Q: The target is a protein-tyrosine phosphatase family protein from Planococcaceae.

Target sequence: MGYDELVKGRIYLGGAADAQEVVDNENIDIVYDVRVNSVQDAEVPACPIVHAAIVERHLADSIEAGATSIKEAYESGRNIFIHCGSGNGRASVMATAVLLELGLANDLESAEQMVKEVRQSANIRPNMHEALEKLYK

Starting minibinder: DWRGLRVGETAREIVGRYRVEIKLLKRYPEGYAPYAVRFTALDGSAPPLEVIVISAEEVDELLAEAAQ

Folding the sequences together gives this model.
Amino acid sequence: MGYDELVKGRIYLGGAADAQEVVDNENIDIVYDVRVNSVQDAEVPACPIVHAAIVERHLADSIEAGATSIKEAYESGRNIFIHCGSGNGRASVMATAVLLELGLANDLESAEQMVKEVRQSANIRPNMHEALEKLYK
Amino acid sequence: DWRGLRVGETAREIVGRYRVEIKLLKRYPEGYAPYAVRFTALDGSAPPLEVIVISAEEVDELLAEAAQ
Repeated sequence: MGYDELVKGRIYLGGAADAQEVVDNENIDIVYDVRVNSVQDAEVPACPIVHAAIVERHLADSIEAGATSIKEAYESGRNIFIHCGSGNGRASVMATAVLLELGLANDLESAEQMVKEVRQSANIRPNMHEALEKLYK
Repeated sequence: DWRGLRVGETAREIVGRYRVEIKLLKRYPEGYAPYAVRFTALDGSAPPLEVIVISAEEVDELLAEAAQ
């Protein structure tokens, strides 16, 4: 399986190719696509989709905006799939931010470890790590 | 008018074949304001599509595209 469970029954992460499978096999209510310029490229499962791009020139702002939206969805009882292309970069960045927004991790290092534990291929680039530090340290 | 929204408020419009809902998510001190813009086809042909943008200019662009 190309997707991973971050918060049991509630939050999953993976790549774009995993979206149909996770929607088919889990109780997903909403999909967050964090890729840049993917609205026209979306392979659409039968499920609402939010395009919450992590934008290179506004990394911290775009991460925070997406994480705020995911927090609201989670707190309303919705189950979430977060994806980018491969699931290892932007999806892992957003998942890290979400854990901190929800209070499920106490600091950035712990949130990053939680994501890495469920998705060992997670690889957060230095500039995005810097943006996470700006938001959460 | 959606430009007057307070955080958490939603404005609704009909634009082209869509019902469009615009929600202000947060205000930043430096003037950026992220919005969630949700498009629901009036004919029910697809699930809702939502786009999160970080500026009012981007909201204007989305609405202009929807009007076509």

A: All structures and binding outcomes here are computed, with no affinity measurements behind them.

Q: Binder E50, on strand 4, lies against target V50 and forms backbone hydrogen bonds with target I49 and H51. What does E50T do?

A: Predicted binding is essentially unchanged. Threonine keeps the same contacts, probably because it suits a strand and the hydrogen bonds need only the backbone. The starting sequence remains the working design.

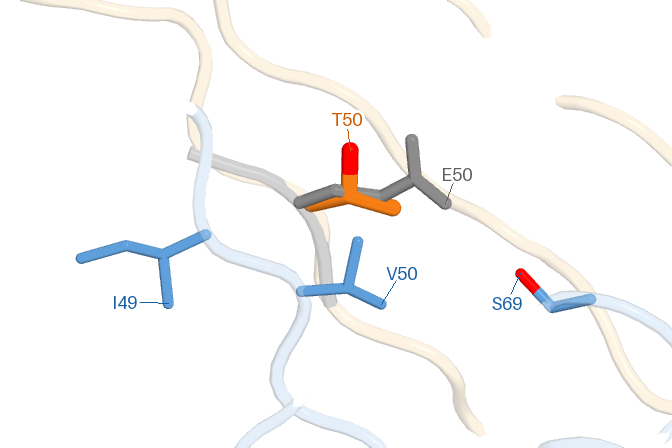
E50T near target I49, V50 and S69, with the old side chain gray, the new one orange and target residues blue. In every panel, a dashed line is a polar contact in that particular model; the text counts only contacts that most of the models share.

Q: On that strand, I52 rests against target V50 and A52 and pairs its backbone with target H51. How does I52Y fare?

A: It is expected to reduce affinity. No reliable bound arrangement emerges, and tyrosine may be too bulky for the spot. I52 stays.

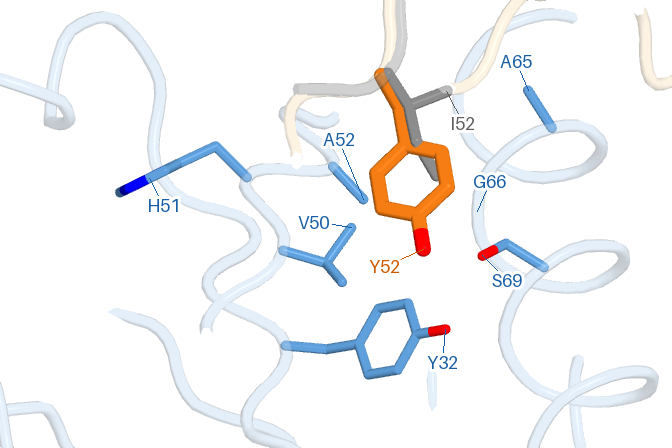
I52Y laid onto the earlier pose, among target Y32, V50, H51, A52, A65, G66 and S69.

Q: What about E50K, reversing the charge beside target V50?

A: Predicted binding is weaker, so the swap is dropped. The binder's placement becomes uncertain, leaving the cause unclear, though threonine's result suggests that losing the negative charge is not enough to explain it.

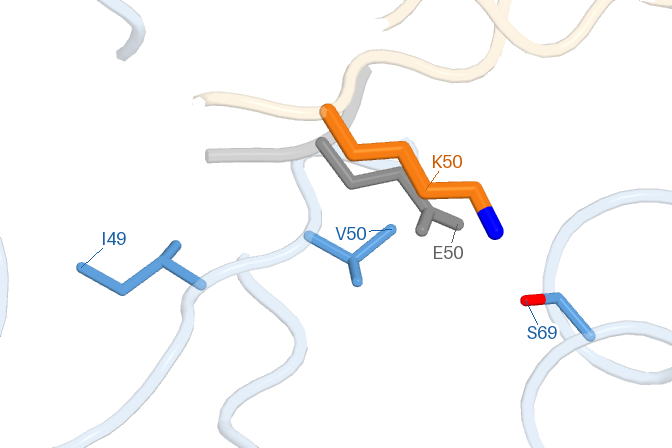
E50K near target I49, V50 and S69.

Q: Binder V51, also on strand 4, only grazes target V39 and H51. And V51P?

A: The predicted effect is negative, with no dependable docking. Proline lacks a backbone NH and likely distorts the strand that pairs with the target. V51 is kept.

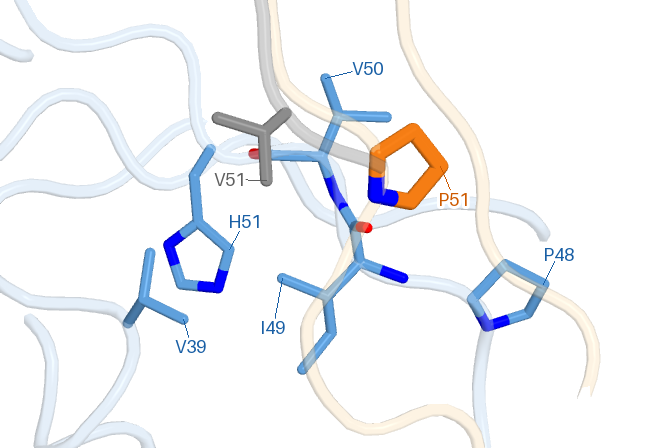
V51P laid onto the earlier pose, by target V39, P48, I49, V50 and H51.

Q: K23, on strand 2, forms a salt bridge with target E72. What happens with K23E?

A: Predicted affinity hardly moves. The glutamate makes no lasting target contact, suggesting that the bridge contributes little. The working design keeps K23.

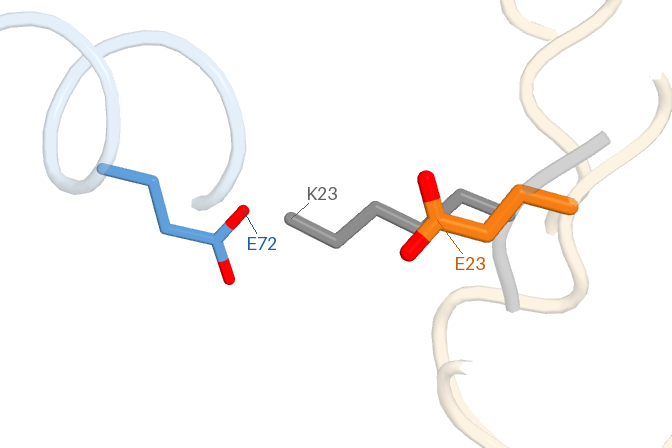
K23E beside target E72.

Q: L49, on strand 4, leans on target H51. What does L49K bring?

A: Predicted binding is stronger. Lysine lies along target V39, I49 and H51 and hydrogen-bonds to the V39 backbone. It probably suits the site by offering both a long nonpolar stem and a polar tip. L49K enters the working design.

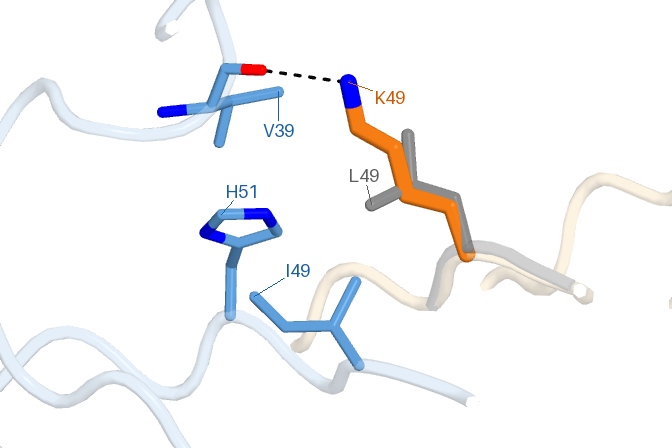
L49K with target V39, I49 and H51.

Q: Y28, on strand 2, sits against target D61 and hydrogen-bonds to target E64. How about Y28S?

A: This swap is expected to reduce affinity. Serine seems too short to reach that helix. Binder Y32 picks up contact with D61, but several contacts made by binder P47, P48 and K49 disappear, so the whole binder may shift. Y28 stays.

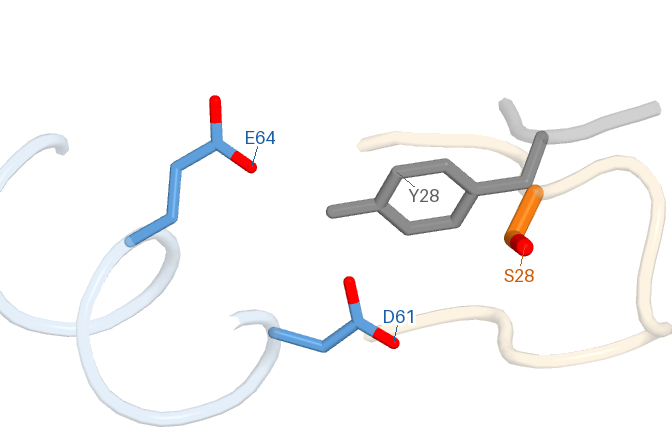
Y28S near target D61 and E64.

Q: What does E50A do where the binder touches target V50 and pairs with I49 and H51?

A: Predicted binding is much weaker, and the swap is discarded. No trustworthy complex is available to explain it. Alanine's modest preference for strands might matter, but that is a guess.

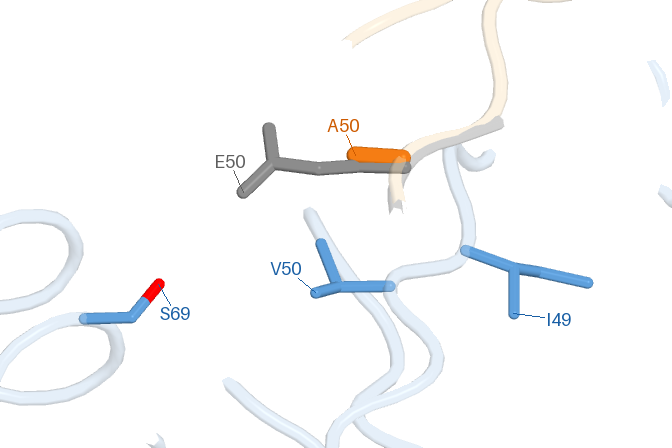
E50A near target I49, V50 and S69.

Q: I54, in the loop after strand 4, touches target H58. What about I54F?

A: The predicted effect is strongly positive. Phenylalanine spreads across target V55, H58, D61 and S62, its broad ring likely covering surface that isoleucine cannot. Binder Y32 gains hydrogen bonds to H58 and D61, and binder V51 settles against target H51, although binder K26 loses its packing against E64. I54F is carried forward.

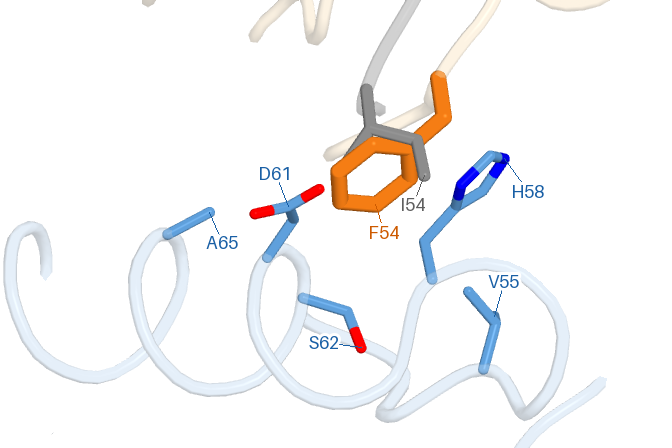
I54F among target V55, H58, D61, S62 and A65.

Q: Y28 now simply rests on target D61. How does Y28R compare?

A: The predicted effect is neutral. Arginine forms salt bridges with target D61 and E64. However, the hydrogen bonds from binder Y32 to H58 and K49 to V39 vanish, as does V51's contact with V39, so gains and losses may cancel. Y28 remains.

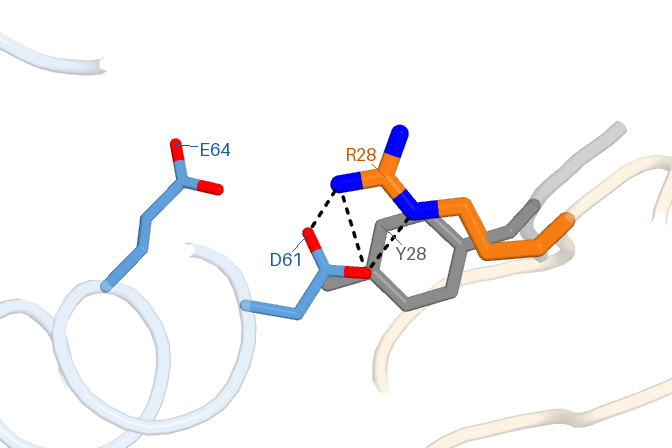
Y28R with target D61 and E64.

Q: Binder W2, in a loop, has no consistent target contact. And W2H?

A: Expected affinity is about the same, as fits a position away from the interface. Histidine makes no lasting contact either. Binder Y28 gains a hydrogen bond to D61 while Y32 loses one to H58. W2 is retained.

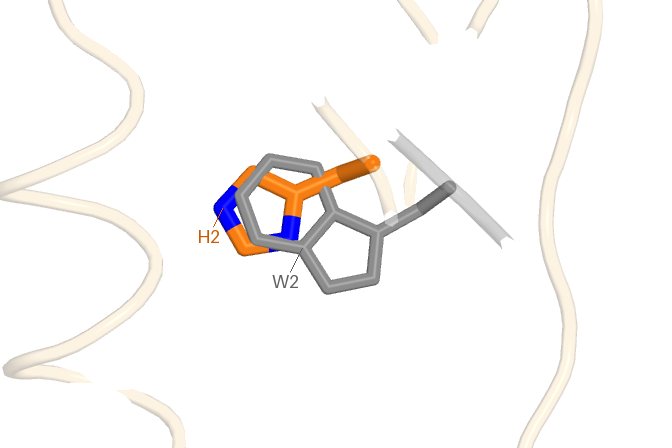
W2H, with no target residue close enough to draw.

Q: With F54 present, E50 still touches target V50 and pairs with I49 and H51. What does E50A do here?

A: Predicted binding holds level this time, and alanine preserves those contacts. Perhaps F54 anchors the binder well enough to tolerate a swap that the earlier design could not. E50 stays.

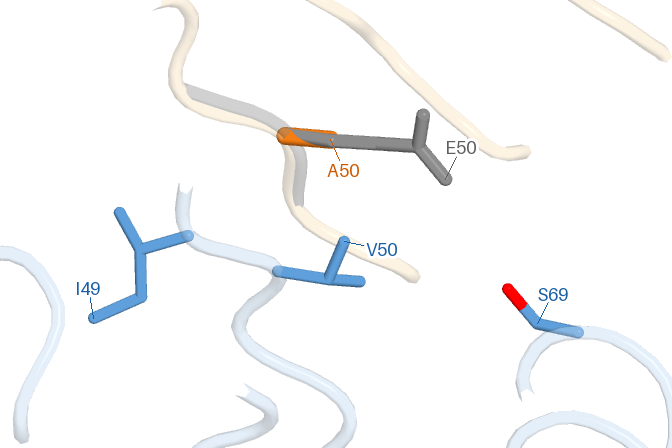
E50A in the F54 design, near target I49, V50 and S69.

Q: And E50L, at that same spot against target V50?

A: It is expected to reduce affinity sharply and is set aside. The bound position becomes unreliable, so contacts offer no explanation. With threonine and alanine each tolerated in some setting, leucine's shape may be the difficulty.

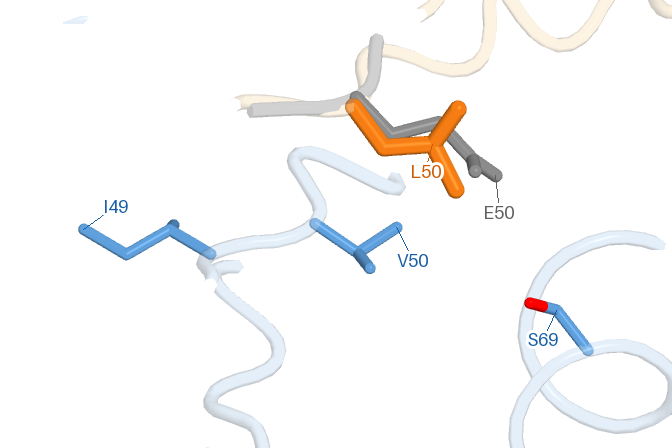
E50L near target I49, V50 and S69.

Q: K49 hydrogen-bonds to the backbone of target V39 and lies on target I49 and H51. What about K49R?

A: Predicted binding is weaker. Arginine merely brushes I49, and binder Y28's new hydrogen bond to D61 apparently does not compensate. Lysine's fit seems to matter more than positive charge alone, and K49 is kept.

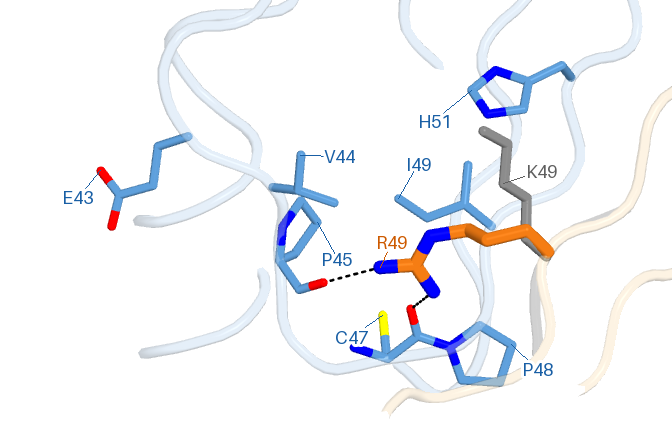
K49R near target E43, V44, P45, C47, P48, I49 and H51.

Q: K26, on strand 2, makes a salt bridge with target E64. How does K26Y turn out?

A: The predicted effect is negative. Tyrosine finds no stable target contact, while binder Y28 gains its hydrogen bond to D61 and Y32 loses its bond to H58. Removing the charge pair is the likely cost, so K26 stays.

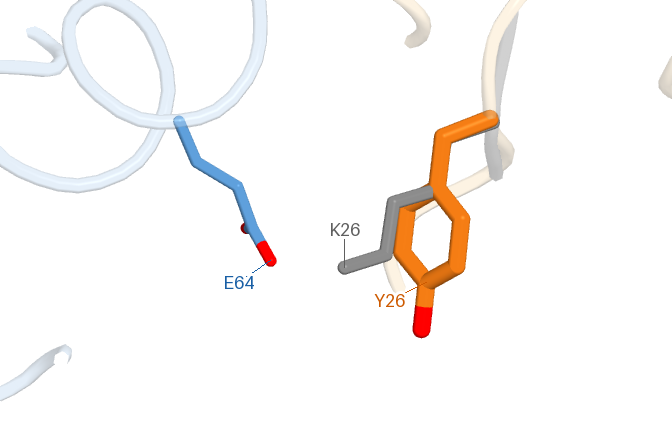
K26Y beside target E64.

Q: Binder P48, in the loop before strand 4, touches the target's own P48 and makes a backbone hydrogen bond with target I49. What does P48N do?

A: Predicted affinity is much the same. Asparagine keeps the backbone bond but loses the contact with target P48, which therefore looks dispensable. The working design is unchanged.

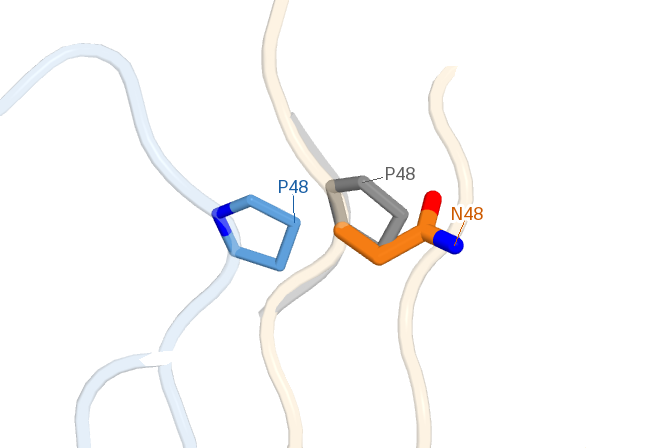
Binder P48N beside target P48.

Q: What about P48R, replacing that same proline opposite target P48 and I49?

A: Predicted binding is weaker. The backbone bond survives, but arginine comes close to target R78, and the like charges probably repel. Binder K49 also loses its hold on V39 and I49, and Y32 its hydrogen bond to H58. Proline stays.

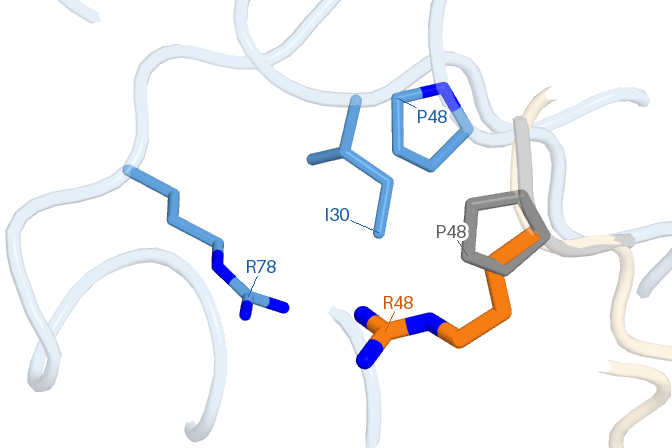
Binder P48R near target I30, P48 and R78.

Q: P34, on strand 3, starts out against target A65 but has no persistent contact in the working design. And P34I?

A: It is expected to enhance affinity. Isoleucine rests against target D61 and binder Y28 gains a hydrogen bond to that residue, though F54 no longer touches it. A branched side chain that favors strands may both steady the sheet and fill space beside the target helix. P34I is adopted.

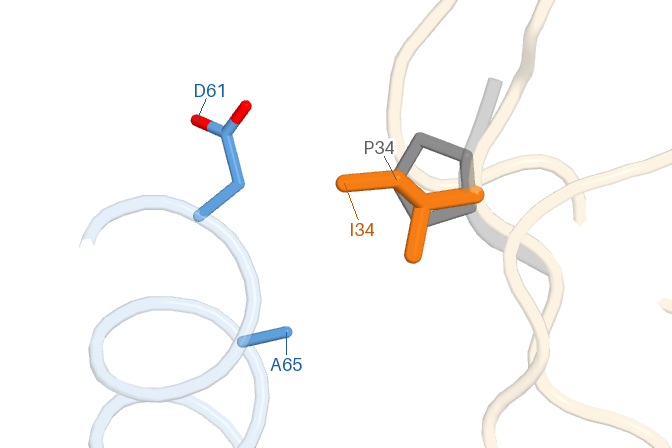
P34I with target D61 and A65.

Q: Which design is best overall?

A: The one combining L49K, I54F and P34I. Its predicted binding is much stronger than the starting design's, and its interface is modelled with confidence.

Final sequence: DWRGLRVGETAREIVGRYRVEIKLLKRYPEGYAIYAVRFTALDGSAPPKEVIVFSAEEVDELLAEAAQ

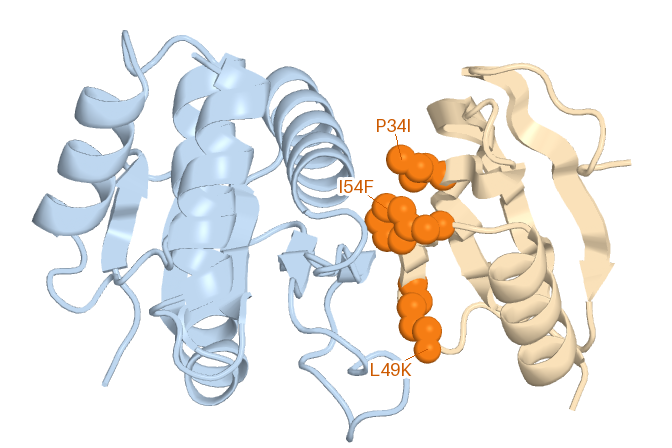
The final complex, target pale blue and binder pale orange, with side chains that differ from the start as orange spheres.

Q: What does this target want from a binder?

A: The predictions favor backbone pairing with target I49 and H51 through binder positions 48, 50 and 52. Around that pairing, they favor lysine at 49 reaching target V39, valine at 51, and a compact nonpolar isoleucine at 52 against target V50, A52 and A65. Binder P47 covers the target loop from A46 to P48, and glutamate is the safest choice at 50.

Phenylalanine at 54, against target V55, H58 and S62, gives the largest predicted gain. The acidic helix face at target D61 and E64 suits lysine at 26, tyrosine or arginine at 28, tyrosine at 32 and isoleucine at 34.

The predictions argue against proline at 51, tyrosine at 52 or 26, serine at 28, arginine at 49, and positive charge at 48 near target R78. At 50 they disfavor lysine and leucine, while tolerance of alanine depends on the rest of the binder.